Interviewer: What surface of the target does this binder cover?

Designer: A mostly helical face of myeloid differentiation primary response protein MyD88-like isoform X1, from Ruditapes philippinarum. Nonpolar side chains lie beside a positively charged patch, and the 80-residue minibinder covers both with its second and third helices and the loop between them. Nothing here is measured: every structure and outcome is a prediction.

Interviewer: The target sequence is: MKAIGSHTCGLITMACSKMSTDDIEMLFERTPVDALNVASRRILSDKLKNNGKLVELGDGSRRQVCDDYTGIAELENFHPEEIKDLSDSPDPVESLVSELAGKECTVGHLRRDLINMGRRSVVRMSHANWVNDCVVYEDKFENTRSSVNIYSRHIPDIDTDDDIDFDEGNYVLT

The starting binder is: SEAKRKVEEFKNLIEKTRKIIDRMGGRGEELSKSLSYFEYFYRNELGDDEEDTEEFLKLMDVYIEEVKILLERVEEVANQ

Computed backbone of the complex, before any changes:
């Protein structure tokens, strides 16, 4: 499957114009995995849902995990029965991300888990989408940039319009 | 290899763009933030291994194109 080939041109440029790179690592570390939208989750599912191979972790330990979703679950200390429940679900990776969100796992923590399992390729393929998802999530969480979110009535807010550019990342216009 | 060639092209585009931005002083601040995204990716996400060739080559083509677009904007501003 193609990595979010539905749009990468312009996505990277738009995200870059709004933040400093010194902030990307910090952004990942503070943003919960809840922020990951459908496209990001689909990449994870496509890359991690099949049985992986046994790998030695890159974190200096001698532990071994499978380099699929079960390896992430082991790294995040899921009980064996919880891992079994994931494998029984219709979409094990989506279930995993949902459980990680409930544990307040961050995008940065997930990134490190993937790297420790030798799956940096998944991180590279996901990077642009993750940055955008985190930026969008933080705009919503930081009080919604209220002018954008209250335009459902088409009446301008008293906030300045300079912050109200239509940001296509968060809703569809007809 | 083709992957290595594309990574080198990406690096060279970044370096060229940085040199132009650095000559702009304060005019280049927002453009510098945009370039910093690609510099971060090069330093931290690409660095130490290659990938399944088809997916990686397509990913690098996207990043190369995005930096070329940024370079065009930078050159336009520099010529004002």
């Amino acid at each position: 499957m193609k990595a979010i080939g539905s749009h990468t041109c312009g996505l990277i440029t738009m995200a870059c114009s709004k933040m400093s790179t010194d902030d990307i690592e910090m952004l990942f570390e503070r943003t919960p995995v809840d922020a990951l939208n459908v496209a990001s989750r689909r990449i994870l599912s496509d890359k991690l849902k099949n049985n992986g191979k046994l790998v030695e972790l890159g974190d200096g330990s001698r532990r071994q995990v499978c380099d699929d979703y079960t390896g992430i679950a082991e790294l995040e200390n899921f009980h064996p029965e919880e891992i079994k429940d994931l494998s029984d679900s219709p979409d094990p990776v989506e279930s995993l991300v949902s459980e990680l969100a409930g544990k307040e796992c961050t995008v940065g923590h997930l990134r490190r888990d993937l790297i420790n399992m030798g799956r940096r390729s998944v991180v590279r393929m996901s990077h642009a989408n993750w940055v955008n998802d985190c930026v969008v999530y933080e705009d919503k969480f930081e009080n919604t940039r209220s002018s954008v979110n209250i335009y459902s009535r088409h009446i301008p807010d008293i906030d300045t319009d300079d912050d109200i550019d239509f940001d296509e990342g968060n809703y569809v216009l007809t | 290899s083709e992957a290595k060639r594309k990574v080198e092209e990406f690096k060279n585009l970044i370096e060229k763009t940085r040199k132009i931005i650095d000559r702009m002083g304060g005019r280049g601040e927002e453009l510098s933030k945009s370039l910093s995204y690609f510099e971060y990716f090069y330093r931290n996400e690409l660095g130490d291994d290659e990938e399944d060739t088809e997916e990686f080559l397509k990913l690098m083509d996207v990043y190369i194109e995005e930096v070329k677009i940024l370079l065009e904007r930078v050159e336009e501003v520099a010529n004002q």

Each trial makes swaps in the parent sequence, meaning the best binder so far. Is E45L with I69Q a neutral change as far as binding goes?

Designer: No, it's predicted to be beneficial, and both swaps stay. On helix 2, the binder's Glu45 forms salt bridges with target Arg111 and Arg120. Leu45 gives those up but keeps a backbone hydrogen bond to target Arg124 and extends its packing from His127 to Val123 and Arg124. On helix 3, position 69 loses only a faint contact. The site at 45 may prefer a nonpolar group, though the swaps aren't tested separately.

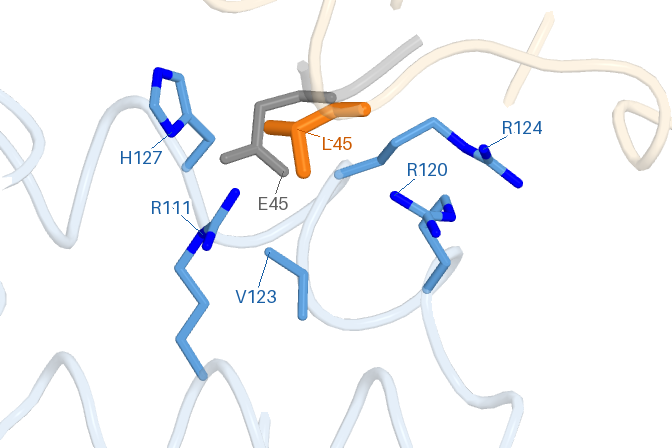
E45L, with the old side chain gray, the new one orange, and target Arg111, Arg120, Val123, Arg124 and His127 blue. These views use one predicted model apiece and draw its polar contacts as dashes; the text goes by what most predictions agree on, which may be fewer bonds.

Interviewer: Is the L45V variant going to bind the target worse?

Designer: No, it's predicted to bind far better, and it becomes the parent sequence. Val45 rests on the same target residues, while the backbones of binder Asn44, Val45 and Leu46 gain hydrogen bonds to target Arg111, Arg120 and Arg124, respectively. The shorter side chain probably lets the backbone settle against the arginines.

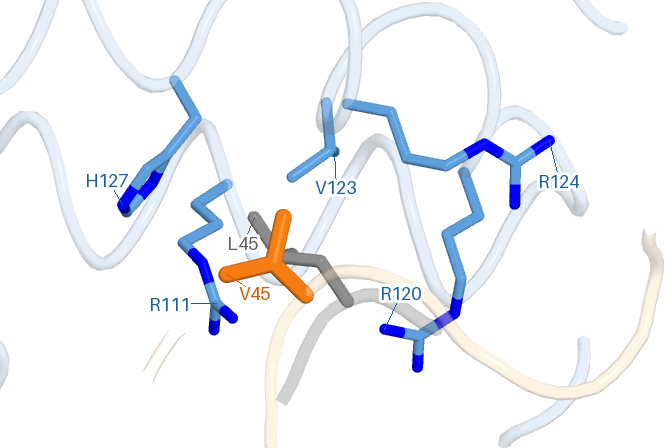
L45V beside target Arg111, Arg120, Val123, Arg124 and His127.

Interviewer: With L59R, does the binder become less sticky toward the target?

Designer: Yes, far less sticky in the prediction, so Leu59 stays. That helix 3 leucine lies against target Arg124 and Met125, and the variant has no reliable placement. Arginine plausibly spoils the packing and brings like charges together.

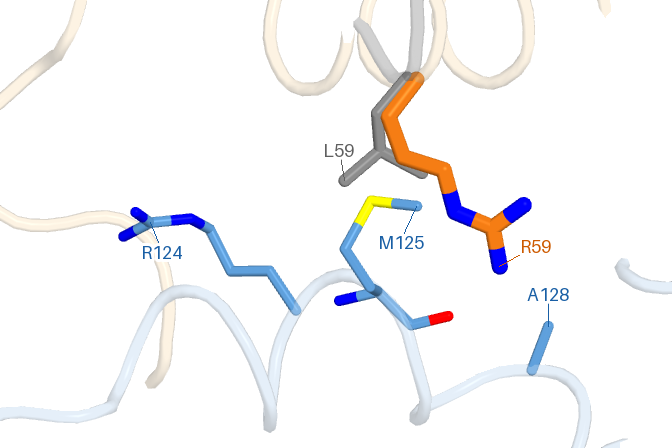
L59R laid onto the earlier pose, with target Arg124, Met125 and Ala128.

Interviewer: Does the G47P variant still hold onto the target as well as before?

Designer: No, it's expected to hold on far less well and is dropped. Either residue at this loop position only grazes the target, but with proline the binder shifts. Its Leu46 loses the backbone hydrogen bond to target Arg124, and its Asp49 loses a salt bridge to that arginine. The loop may need a shape that glycine allows and proline's ring forbids.

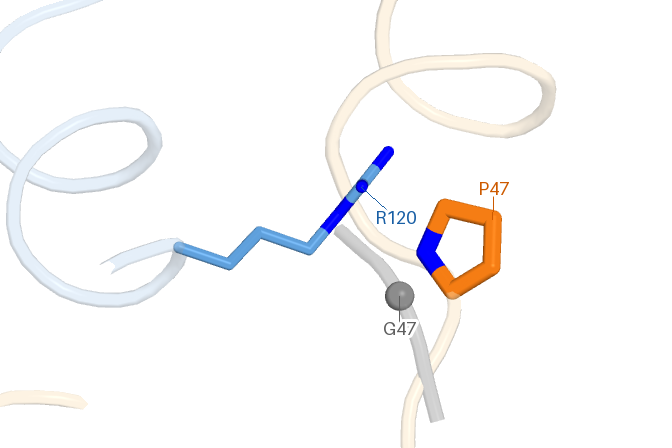
G47P near target Arg120.

Interviewer: Does combining K33R, N44D, G47M and L59V improve binding?

Designer: No, predicted binding is far worse, and none is kept. In the parent sequence, Asn44 bonds through its backbone to target Arg111 and Arg120, Leu59 supplies packing, and Lys33 and Gly47 hardly reach the target. The variant can't be placed with confidence, so the cause is unresolved.

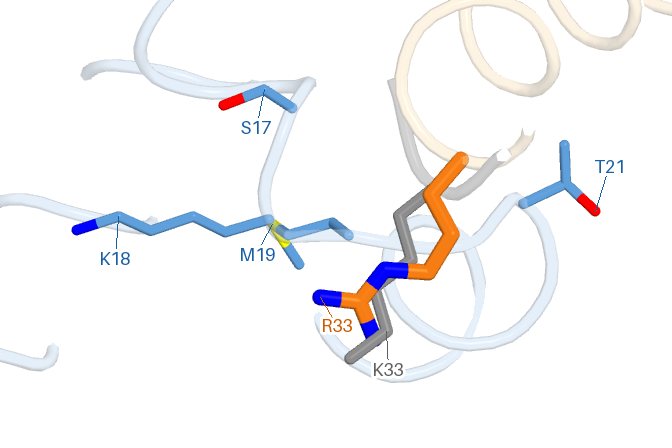
K33R near target Ser17, Lys18, Met19 and Thr21.

Interviewer: Is Y37F with F56E a neutral change for binding?

Designer: No, it's computed to be beneficial, and both are carried forward. On helix 3, the binder's Phe56 simply leans on target Arg124, whereas Glu56 forms a salt bridge with it and touches Met125. On helix 2, binder Phe37, lacking the hydroxyl, keeps target Ile12 and Val131 and trades Cys16 for His127 and Ala128. Charge pairing and a better nonpolar fit could each contribute.

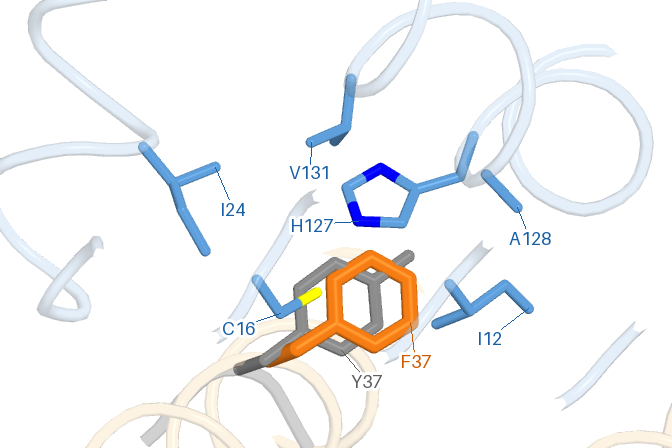
Y37F among target Ile12, Cys16, Ile24, His127, Ala128 and Val131.

Interviewer: Is the V45L variant going to bind worse?

Designer: Yes, worse by prediction, so Val45 remains. Binder Tyr40 regains a hydrogen bond to target Arg111, but the backbone bonds from binder Asn44 to Arg111 and from binder Leu46 to Arg124 disappear. That supports the idea that leucine is too bulky for the best backbone fit.

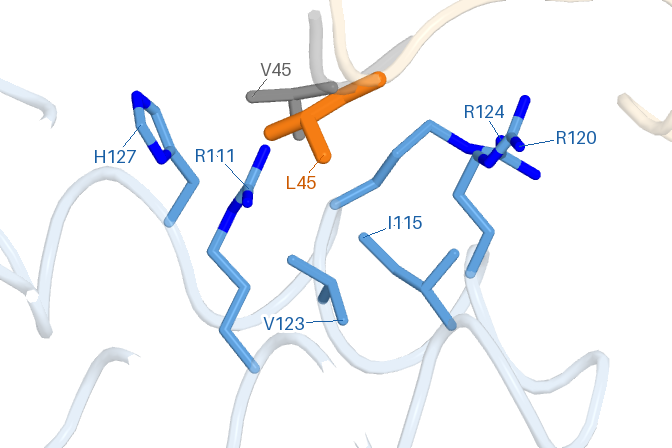
V45L beside target Arg111, Arg120, Val123, Arg124 and His127.

Interviewer: With V45Q and D49E, does the binder become less sticky?

Designer: Yes, it's modelled as much less sticky, and both are discarded. Binder Gln45 touches only target Arg124, and its neighbours Asn44 and Leu46 lose their backbone bonds. In the loop, Glu49 fails to keep aspartate's salt bridge to target Arg124. The same charge doesn't guarantee the same contact, though either swap could be responsible.

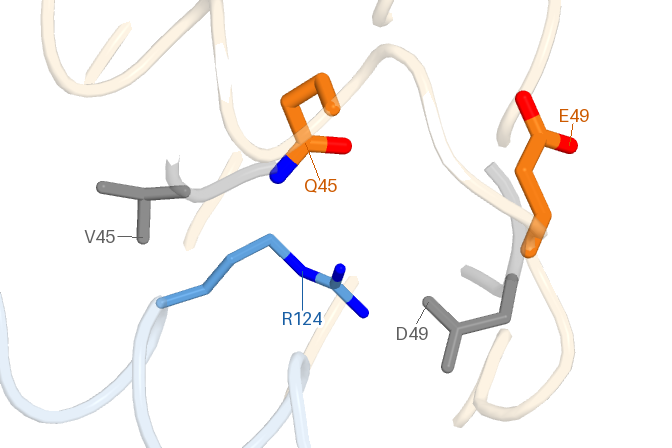
V45Q and D49E near target Arg124, with the old binder laid onto the new pose.

Interviewer: Does a variant with L59Y and Y63V hold on as well as before?

Designer: No, its predicted hold is far weaker, and it is set aside. No trustworthy bound arrangement emerges. Tyrosine may be too large where binder Leu59 meets target Arg124 and Met125. Binder Tyr63 only brushes target His127 and Ala128, but valine there could also unsettle helix 3.

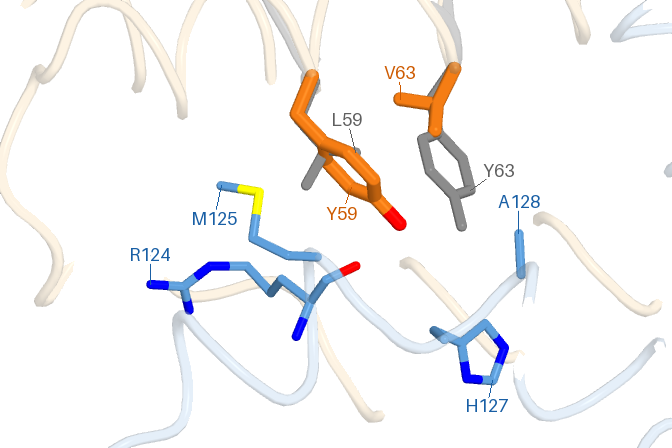
L59Y and Y63V laid onto the earlier pose, with target Arg124, Met125, His127 and Ala128.

Interviewer: Does E65D improve binding to the target?

Designer: No, it's predicted to be roughly neutral, so the parent sequence stands. Neither acid makes a lasting target contact from this helix 3 position, which probably explains why shortening it matters little.

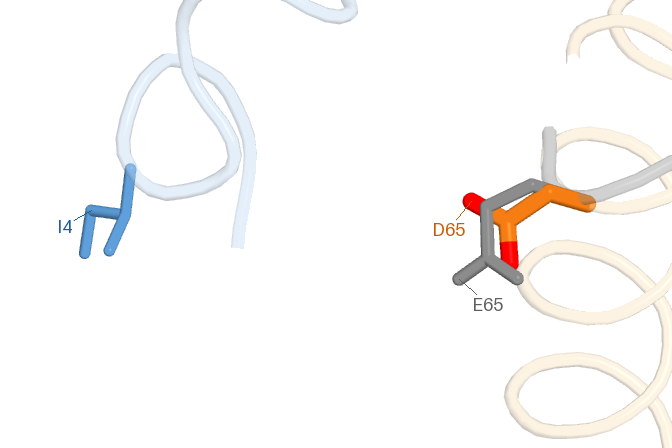
E65D with target Ile4.

Interviewer: Is F37Y with E56K neutral as far as binding goes?

Designer: No, it's predicted to be highly detrimental, and neither is kept. Binder Lys56 puts a positive charge beside target Arg124 in place of a salt bridge, while binder Tyr37 exchanges target Ala128 for Cys16. The loop gains contacts with target Ser121, but binder Leu59 comes off Met125. Repulsion is a likely cause, although the restored hydroxyl may share the blame.

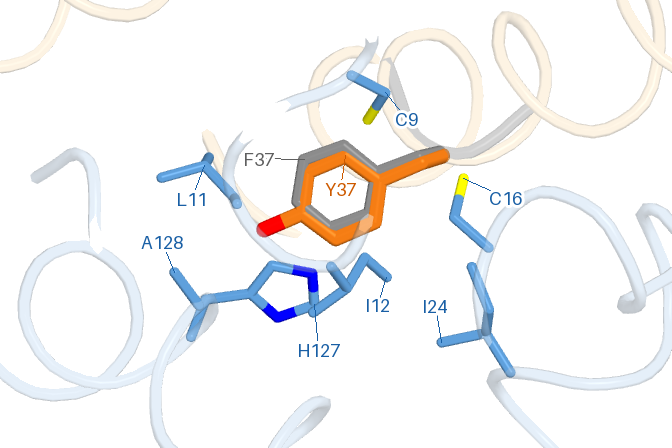
F37Y near target Ile12, Cys16, His127 and Ala128, with the old binder laid onto the new pose.

Interviewer: Is the variant with E55M and E56Q going to bind worse?

Designer: Yes, far worse in the prediction, so both glutamates stay. Binder Glu55 pairs with target Lys47, and binder Glu56 with target Arg124. The variant's position is uncertain, but uncharged side chains can't form those salt bridges, which suggests that at least one of the acids matters.

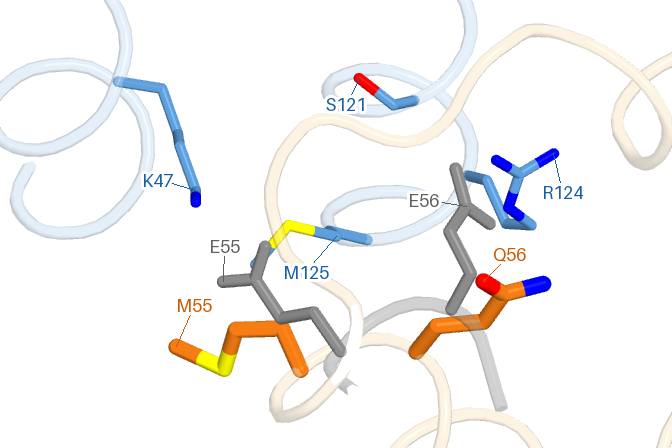
E55M and E56Q near target Lys47, Ser121, Arg124 and Met125.

Interviewer: With E50D, does the binder become less sticky?

Designer: No, it's expected to be about equally sticky, and Glu50 is retained. That loop residue rests against target Arg124, and the shorter aspartate makes no consistent contact. This particular contact seems dispensable.

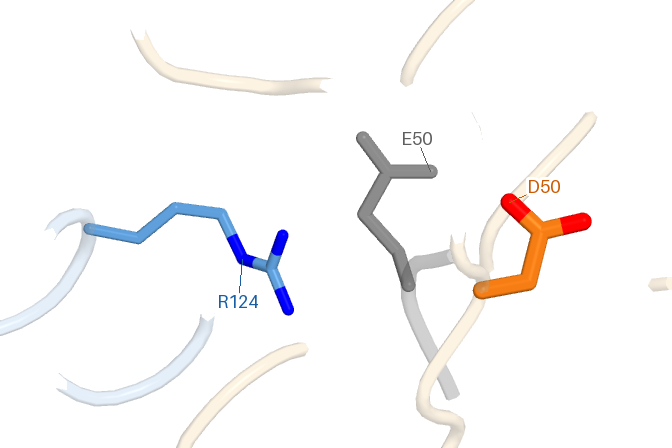
E50D near target Arg124.

Interviewer: With F38W and R73Y, does the binder still hold on as well?

Designer: No, its computed hold is much weaker, and both are rejected. The binder's Phe38, on helix 2, sits against target Ile12, a contact that tryptophan loses. Binder Val45 and Leu46 also lose their backbone bonds, although Glu50 gains a salt bridge to target Arg124. Position 73 on helix 3 has no stable contact either way. The larger ring at 38 may disturb the fit, but the trial doesn't isolate it.

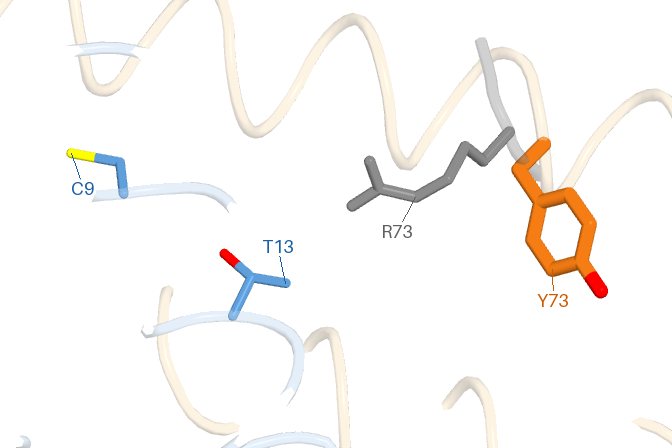
R73Y with target Cys9 and Thr13.

Interviewer: Does E66V improve binding?

Designer: No, it's roughly neutral by prediction and isn't adopted. This helix 3 position moves from target Thr8 and Cys9 to Cys9 and Ile12 as the binder shifts. Binder Phe37 and Phe38 pick up target Ala15 and Cys16, while binder Lys33 and Ser36 let go of target Lys18, Met19 and Ser20. The gains and losses appear to cancel.

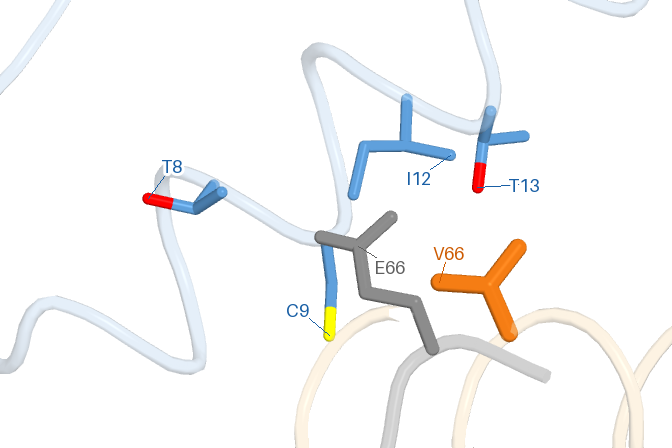
E66V beside target Thr8, Cys9, Ile12 and Thr13.

Interviewer: Is the combination of F37L, F41L, G47H and E66D neutral?

Designer: No, it's modelled as strongly detrimental, and the parent sequence is unchanged. Binder Phe37 and Phe41 both lie on target His127 and nearby residues, a surface leucines might cover poorly. But the loop glycine and position 66 change too, and without a dependable structure I can't separate their effects.

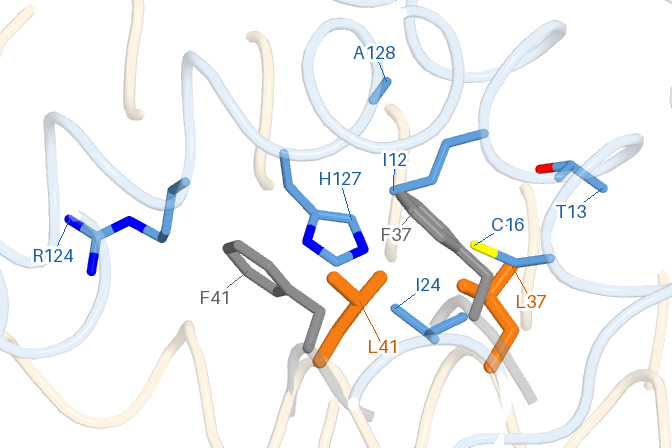
F37L and F41L near target Ile12, Cys16, Arg124, His127 and Ala128.

Interviewer: Is a variant with F37Q, Y40E, E50Q and E55Y going to bind worse?

Designer: Yes, it's predicted to bind far worse, with no convincing placement, and is dropped. Binder Tyr40, on helix 2, lies across target Thr21, Ile24, Phe28 and His127 and hydrogen-bonds to Glu25. Glutamate there would remove the ring and face another acid. Losing the binder's Phe37 ring or Glu55 salt bridge could also hurt.

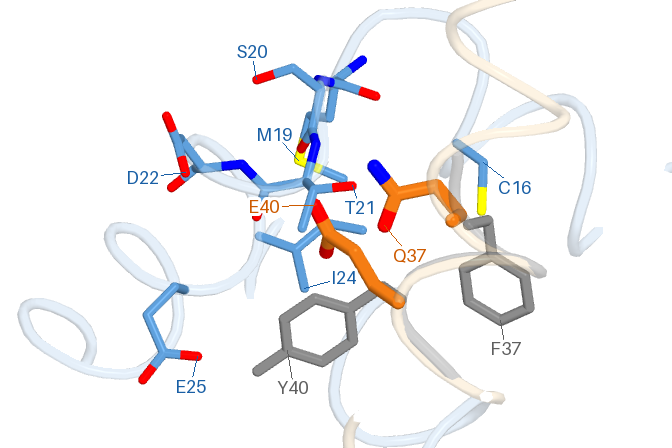
F37Q and Y40E laid onto the earlier pose, with target Cys16, Met19, Thr21, Ile24 and Glu25.

Interviewer: With D52L, V62D, E65K and E66V, does the binder become less sticky?

Designer: No, it's predicted to become stickier, and all four are kept. Binder positions 52, 62 and 65 have no persistent contacts beforehand. Now Leu52 in the loop meets target Arg124, and on helix 3, Asp62 meets target Thr8 and Cys9 while Lys65 reaches Cys9. Binder Val66 covers target Cys9, Ile12 and Thr13. The binder shifts, and its Ser34 gains a hydrogen bond to the backbone of target Cys16, though its Tyr40 leaves Thr21. Since E66V alone is neutral, the gain presumably needs at least one of the other swaps.

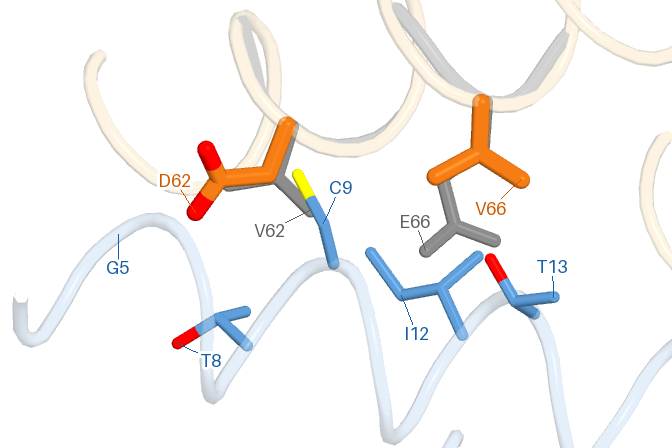
E66V and V62D near target Gly5, Thr8, Cys9, Ile12 and Thr13, with the old binder laid onto the new pose.

Interviewer: Which design comes out best overall?

Designer: That one. Its predicted binding is far better than the starting binder's, and its interface is modelled with confidence. It carries Y37F, E45V, D52L, F56E, V62D, E65K, E66V and I69Q.

Its sequence is: SEAKRKVEEFKNLIEKTRKIIDRMGGRGEELSKSLSFFEYFYRNVLGDDEELTEEELKLMDDYIKVVKQLLERVEEVANQ

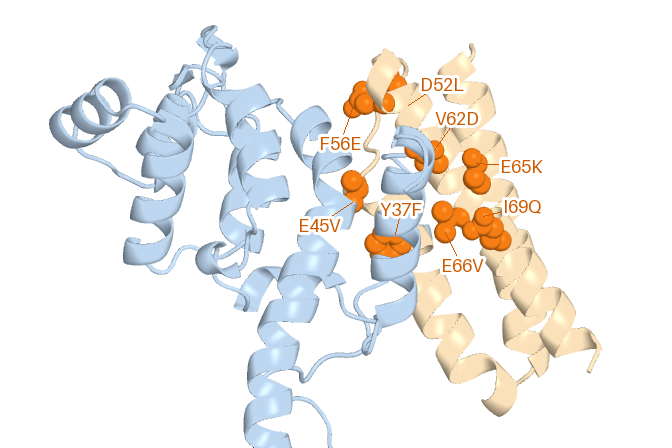
The final complex, with the target pale blue, the binder pale orange and side chains that differ from the start as orange spheres.

Interviewer: What does this target want from a binder?

Designer: The predictions favor aromatic residues along helix 2, with Phe37, Phe38, Tyr40 and Phe41 covering the target's surface around Ile12, Cys16, Ile24 and His127. At binder position 45 they favor a small nonpolar side chain, valine over leucine, with the surrounding backbone bonded to target Arg111, Arg120 and Arg124.

They also favor acids at binder positions 49, 55 and 56, facing target Arg124 and Lys47, and leucine at 59 against target Met125. The binder's Leu52, Asp62, Lys65 and Val66 are favored as a group, extending the contact at target Arg124 and around Cys9.

The clearest things to avoid are arginine at binder position 59 and proline in place of Gly47. Combined swaps also argue against a positive charge at 56, neutralizing the acids at 55 and 56, and removing or enlarging the helix 2 rings.